Q: What chemical problem does this site on a bacterial PIN domain-containing protein pose?

A: Its helices, strands and loops present mostly nonpolar side chains, interspersed with polar and charged ones. A binder has to cover the greasy surface without crowding it or stranding polar groups away from water.

Q: The target's sequence is: MAFYLLDTGILIHIVRASALAVEIENKYSLSKPPNISLTSIISKAEILSFSVQRNWGDKNNEKLKDILRHIPIVDINYDKIIQKYAEIAAYSIGKHPTIKLPPGESASNLKDNDIWIASTASVLNAKLLTLDKDFLSLDKVFVDVVYIPQIPNK

The starting minibinder is: MERIERLMEEIIREYLRHGRLNAALAAALMQAILEERPSREEVRRIGEEFSRMLEEAIRERERR

Co-folded model of the target and the binder:
Amino acid sequence: MAFYLLDTGILIHIVRASALAVEIENKYSLSKPPNISLTSIISKAEILSFSVQRNWGDKNNEKLKDILRHIPIVDINYDKIIQKYAEIAAYSIGKHPTIKLPPGESASNLKDNDIWIASTASVLNAKLLTLDKDFLSLDKVFVDVVYIPQIPNK
Amino acid sequence: MERIERLMEEIIREYLRHGRLNAALAAALMQAILEERPSREEVRRIGEEFSRMLEEAIRERERR
């Protein structure tokens, strides 16, 4: 059994039924037992904001509703996640008391929302499925990162 | 195994009530699995059972 935490970029691909979304499902079996796919309430907020910014129509909003019906949402209002946030935030600016950034690095590019998402995955022992390479600074340190590169076909 | 089953049931009850996966209970479930060291086959069966329970709970909330 594995928990997968799907970030905002993954959810957008699933809404759009992109070729990448199909490839991800085939490789990781996200919708098949014994795997459990989850998302953060932060990612719900981000994809809803993305829908507003892109002026999504009824077709895309219906797909989003359907997807959120099948991917349970995880809260952030839990003391262990909040404590993990403080720890990862300190690490990301090189101020963790015992866990140091890799040699030659003084900070990461993670934004506050990314730290909330990573903290959720860390506490759950979930695999963080993401298109954002910025999470790689946390891989094998705080969270198991499953990074999906986007390679444009031309 | 009995603790794991109770945690799965509790997670589903909270999901039915609130429409959210309770992070504290989910973390406790993963911790209980690590502590009880079930066999590979038992972990697979746990995941299949939990997936079935969650799918049913999702459908039940849709009927409201």
């Amino acid at each position: 059994m594995a928990f997968y935490l799907l970030d905002t970029g993954i959810l957008i691909h699933i809404v759009r039924a992109s070729a990448l979304a199909v490839e991800i499902e085939n490789k990781y079996s996200l919708s098949k037992p014994p795997n459990i796919s989850l998302t953060s309430i932060i990612s719900k907020a981000e994809i809803l904001s993305f829908s507003v910014q892109r002026n999504w129509g009824d077709k895309n909003n219906e797909k989003l509703k359907d997807i959120l019906r099948h991917i349970p949402i995880v809260d952030i209002n839990y003391d262990k996640i909040i404590q993990k946030y403080a720890e990862i935030a300190a690490y990301s600016i090189g101020k963790h008391p015992t866990i140091k950034l890799p040699p030659g690095e003084s900070a990461s590019n993670l934004k506050d929302n990314d730290i909330w998402i990573a903290s959720t995955a860390s506490v759950l022992n979930a695999k963080l499925l993401t298109l954002d390479k910025d999470f790689l600074s946390l891989d094998k340190v705080f969270v198991d990162v499953v990074y999906i590169p986007q390679i444009p076909n031309k | 195994m009995e603790r794991i089953e109770r945690l799965m049931e509790e997670i589903i009850r909270e999901y039915l009530r609130h429409g959210r996966l309770n992070a504290a209970l989910a973390a406790a479930l993963m911790q209980a699995i690590l502590e009880e060291r079930p066999s590979r086959e038992e972990v697979r069966r746990i995941g299949e059972e939990f997936s079935r329970m969650l799918e049913e709970a999702i459908r039940e909330r849709e009927r409201r």

How certain are the comparisons?

A: Every structure and every shift in binding is a computed prediction, with no experiment to confirm it. Each trial substitutes binder residues in the incumbent, the best design so far, and is judged against it.

Q: What does A26L do in the binder's second helix?

A: It is computed to be neutral, so the incumbent stays. Alanine touches target F3, while leucine also reaches V74 and L124, and binder L21 adds a backbone hydrogen bond to target D75. The extra contacts bring no predicted gain.

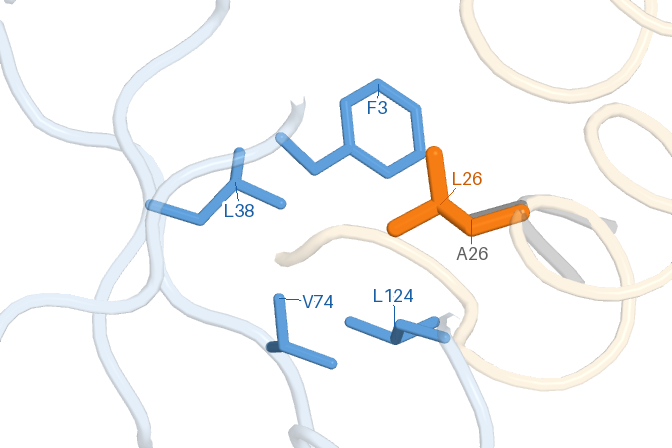
A26L beside target F3, V74 and L124, with the old side chain gray, the new one orange and target residues blue. Here and below, any dashes link polar atoms that lie close in one sampled model; only those that persist from model to model count as bonds in the text.

Q: And A26Y+M30F, in the same helix?

A: The pair is computed to be unfavorable. Both original residues rest on target F3, but the variant has no reliable placement. Two rings may crowd that patch, though neither can be blamed individually.

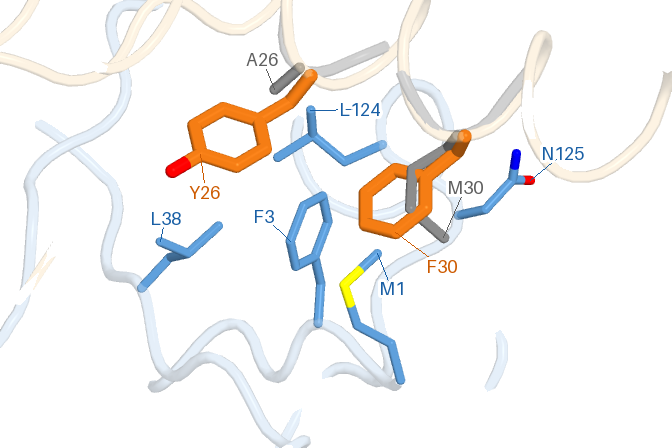
A26Y+M30F overlaid on the earlier pose, near target M1, F3 and L124.

Q: What about L21N+A26P?

A: This is computed to be unfavorable too. Binder L21, in a loop, normally packs against target L38 and V74 and shares a backbone hydrogen bond with I73. The binder now sits differently, its asparagine grazing target P33 and its proline grazing I36 and P72. Lost nonpolar packing or a proline-distorted helix could be responsible.

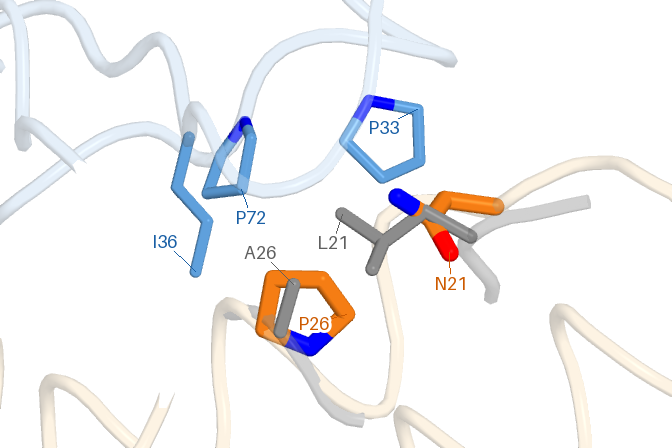
L21N+A26P near target P33, I36 and P72, with the old binder overlaid on the new pose.

Q: How does S51A+E55R fare in the third helix?

A: It is computed to be favorable and becomes the incumbent. Alanine keeps serine's contact with target P33, arginine brushes P33 where glutamate had no steady partner, and binder E48 gains target P34. Alanine plausibly suits both the helix and the nonpolar proline ring, but the credit belongs to the pair.

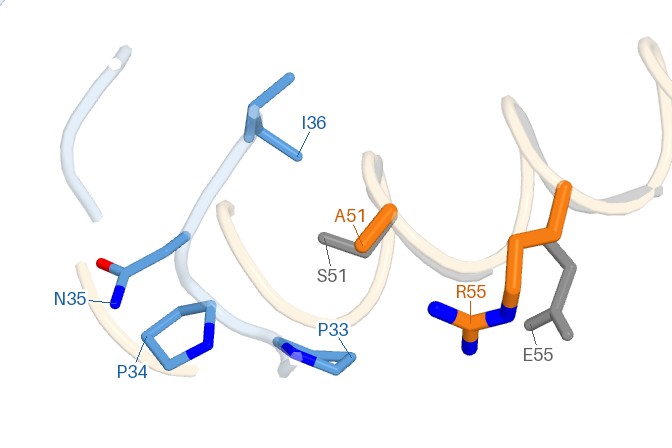
S51A+E55R beside target P33, P34 and I36.

Q: What comes of E48H+F50R?

A: The result is computed to be strongly unfavorable. Binder E48 lies against target P33 and P34, and binder F50 against target F3 and I36; after substitution, no dependable pose emerges. A charge on that hydrophobic patch is a likely cost, although histidine may contribute.

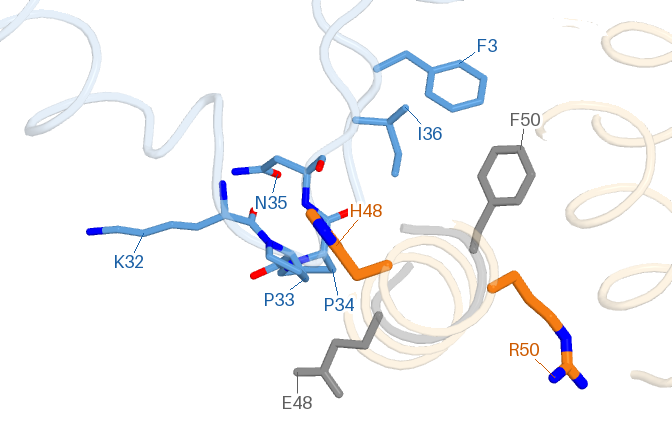
E48H+F50R overlaid on the earlier pose, near target F3, P33, P34 and I36.

Q: And A23G+E48A?

A: Together they are computed to be strongly unfavorable. Binder A23 packs against target Y78, whereas glycine only skims V74, Y78 and L124. Alanine at 48 scarcely reaches the target's two prolines, and binder L54 loses target I36. Both substitutions remove packing surface, and glycine may also loosen the helix.

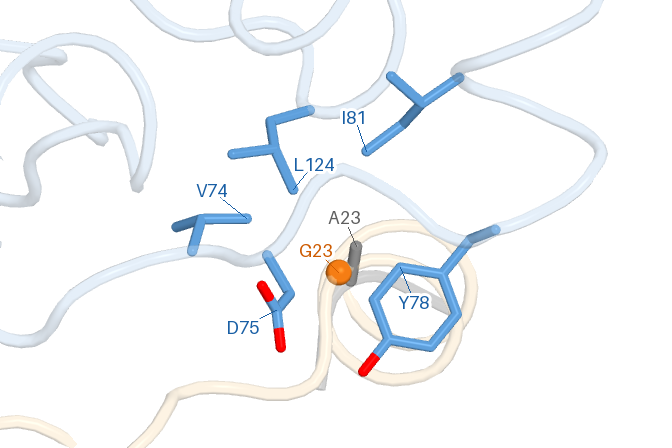
A23G beside target V74, Y78 and L124.

Q: What happens with R20D+L21Y in the loop?

A: A large unfavorable change is computed. Binder R20 lies on target I73 and D75, near the like charge of K44, but aspartate finds no lasting partner. The pose shifts, with tyrosine on target P33 and I36 instead of leucine's L38, P72 and V74. The loop apparently loses its seat, backbone hydrogen bond included.

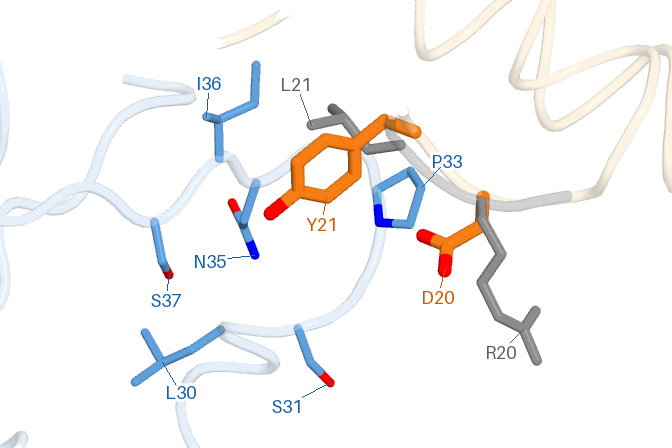
R20D+L21Y near target P33, N35 and I36, with the old binder overlaid on the new pose.

Q: What about E62L+R64Q, at the binder's C-terminal end?

A: Computed to be favorable, this pair joins the incumbent. Glutamate's salt bridge to target R69 and hydrogen bond to H70 give way to leucine packing on both, and binder Y15 gains target P72. Position 64 has no steady contact either way. Exposed polar bonds may be worth less here than nonpolar cover, though leucine's share is not isolated.

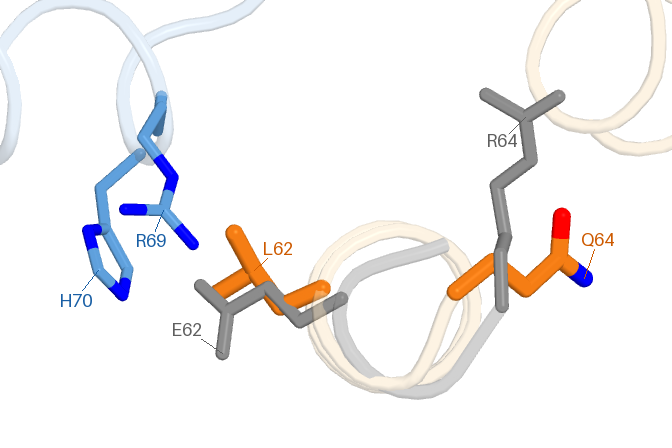
E62L+R64Q with target R69 and H70.

Q: How does L21Q compare?

A: It is computed to be strongly unfavorable. Leucine nestles among target L38, P72 and V74, while the glutamine variant cannot be placed with confidence. The two are similar in size, which suggests that this spot resists a polar amide.

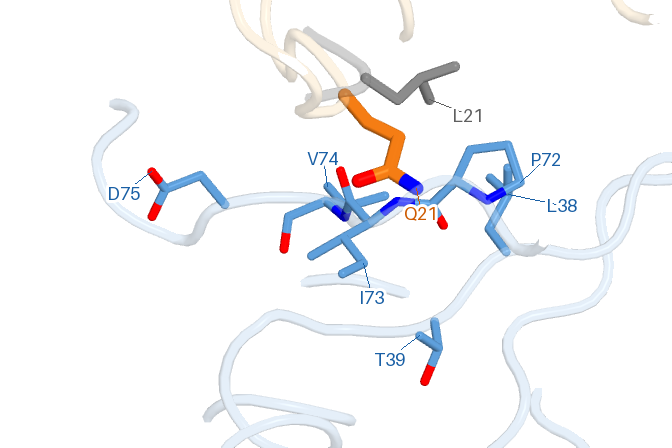
L21Q overlaid on the earlier pose, near target L38, P72, I73 and V74.

Q: And E48M+L54Y?

A: These are computed to be unfavorable by a wide margin. Methionine retains target P33 and P34, and tyrosine retains P72. Elsewhere, binder Y15 loses target P72, and binder R20 leaves target I73 and K44. Tyrosine's bulk might displace neighbors, but the contacts do not settle the cause.

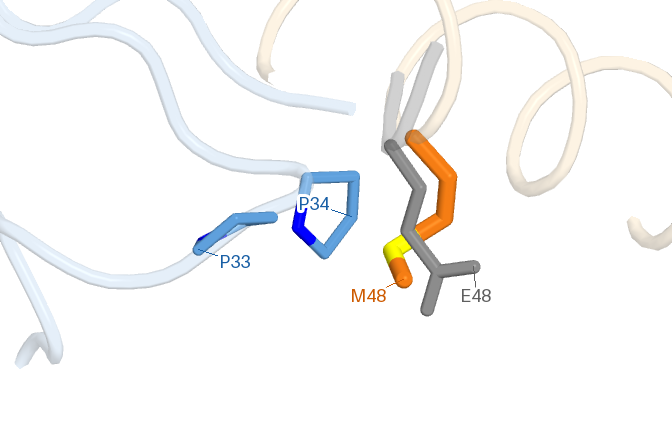
E48M beside target P33 and P34.

Q: What does I46D do in the third helix?

A: Its effect is computed to be strongly unfavorable. Isoleucine only grazes target M1, yet aspartate leaves no trustworthy pose. So light a contact hardly explains this; the charge may disturb the binder's own fold.

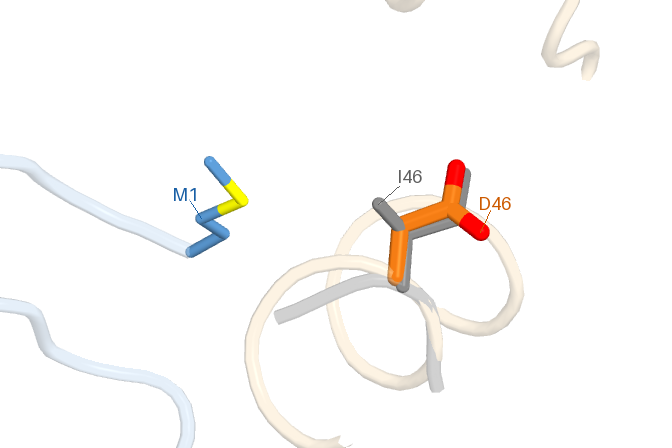
I46D overlaid on the earlier pose, near target M1.

Q: And A27T, in the second helix?

A: That is also computed to be strongly unfavorable. Alanine sits against target V123, and with threonine the placement becomes uncertain. A branched, polar side chain may fit poorly there, and it is less suited to a helix.

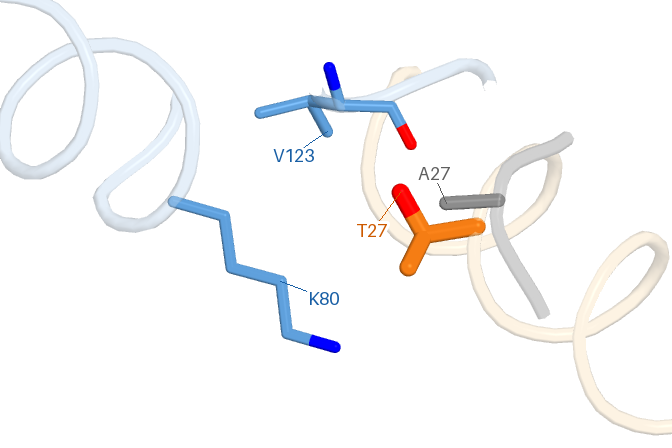
A27T overlaid on the earlier pose, near target K80 and V123.

Q: What is the outcome of A26F?

A: A strongly unfavorable shift is computed. Phenylalanine presses on target F3 and L124, which alanine merely brushes in this incumbent. Binder A51 and R55 gain contacts, but binder A27, V43 and E48 lose target V123, M1 and P33, respectively. Since leucine was tolerated earlier, the rigid ring may be levering other parts away.

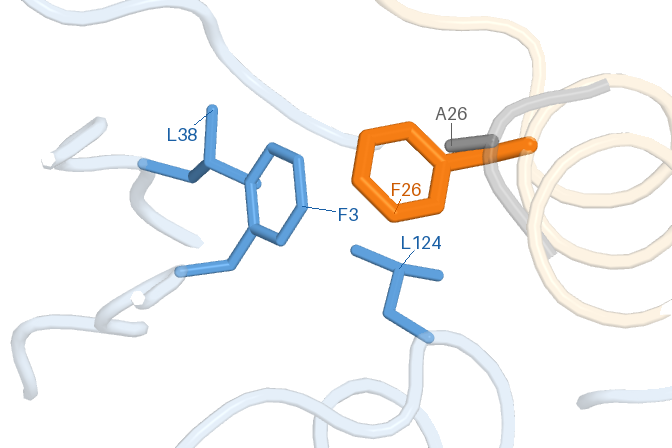
A26F beside target F3, L38 and L124.

Q: What about A26M+L29K?

A: The combination is computed to be strongly unfavorable. Binder A26 lightly touches target F3 and L124, and binder L29 target M1 and F3; the variant has no credible pose. Lysine's charge in these oily surroundings is a plausible cause, though methionine cannot be cleared.

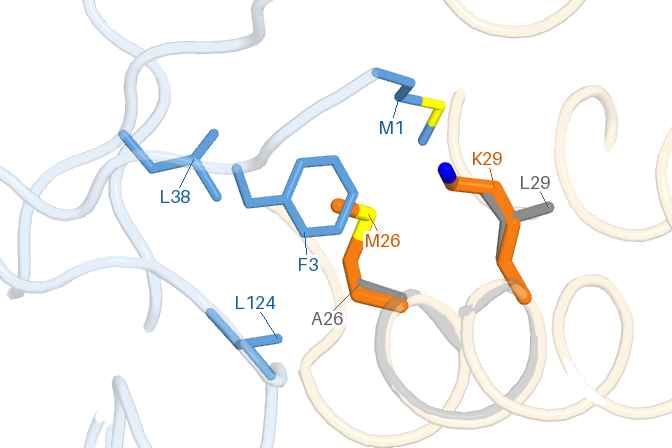
A26M+L29K overlaid on the earlier pose, near target M1, F3 and L124.

Q: How does L21A+A24G fare?

A: It is computed to be unfavorable. Position 21 keeps its backbone bond to target I73 but gives up L38, P72 and V74. Glycine, like alanine before it, only brushes target Y78, while binder R20 and N22 lose target I73 and Y78, respectively. The loop seems less firmly seated.

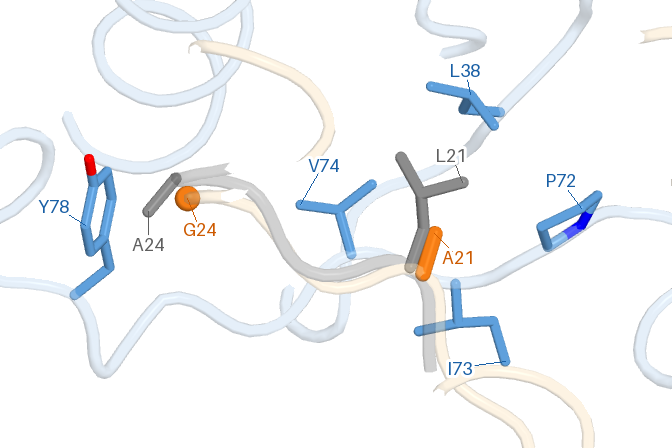
L21A+A24G beside target L38, P72, V74 and Y78.

Q: And R20I?

A: This substitution is computed to be favorable and is carried forward. Isoleucine keeps target I73, packs on D75 and removes the positive charge near K44. Binder A23 gains packing and a backbone hydrogen bond with target D75, although binder N22 and A27 lose target Y78 and V123. Relieved repulsion together with nonpolar packing probably explains the gain.

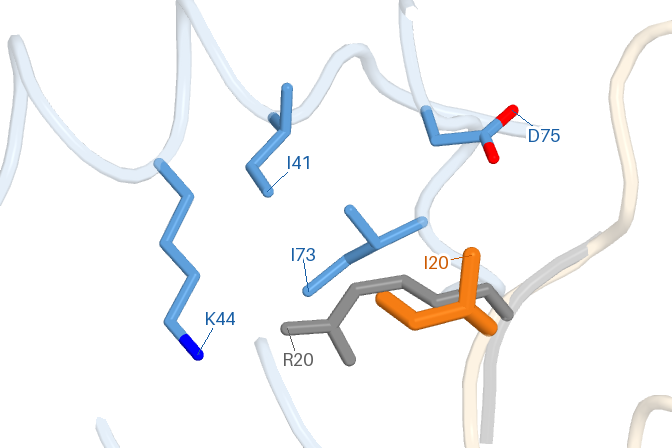
R20I beside target K44, I73 and D75.

Q: What does L21A do alone?

A: Against the new incumbent, it is computed to be strongly unfavorable. Alanine preserves the backbone bond to target I73 and contact with V74, but cannot reach L38 or P72. The hydrogen bond apparently does not suffice without leucine's packing.

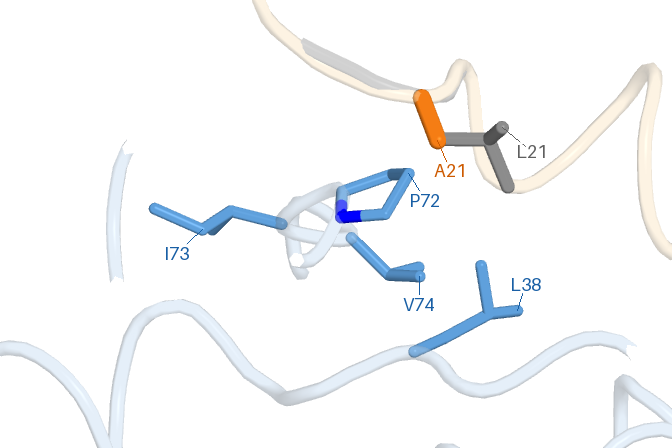
L21A beside target L38, P72, I73 and V74.

Q: Which design is best overall?

A: The one carrying R20I+S51A+E55R+E62L+R64Q. It is predicted to bind far better than the start, with a confidently modelled interface.

Its sequence is: MERIERLMEEIIREYLRHGILNAALAAALMQAILEERPSREEVRRIGEEFARMLREAIRERLRQ

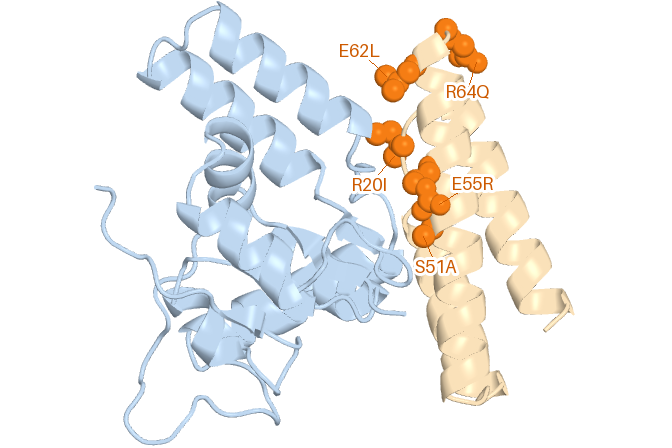
The final complex, with the target pale blue, the binder pale orange and side chains that differ from the start as orange spheres.

Q: What does this target want from a binder?

A: The predictions favor a largely nonpolar face anchored by the loop. That means leucine at binder 21, fitted against target L38, P72 and V74 and backbone-bonded to I73, with isoleucine rather than arginine at 20, near target K44. In the second helix they favor alanines at 23 and 24 against target Y78, alanine at 27, and alanine or leucine at 26.

The modelled interface also rests on binder M30 and F50 over target F3, and binder Y15, L54 and I58 around target P72. Alanine at 51 by target P33 and leucine at 62 on target R69 and H70 are favored, though each arrives with a partner substitution. Glutamate stays at 48, by target P34, as every replacement is part of a losing pair.

The predictions argue against shrinking 21 or making it polar, an aromatic ring at 26, threonine at 27 and aspartate at 46. Paired trials add weaker warnings against charge at 29 or 50 and against glycine or proline in the second helix.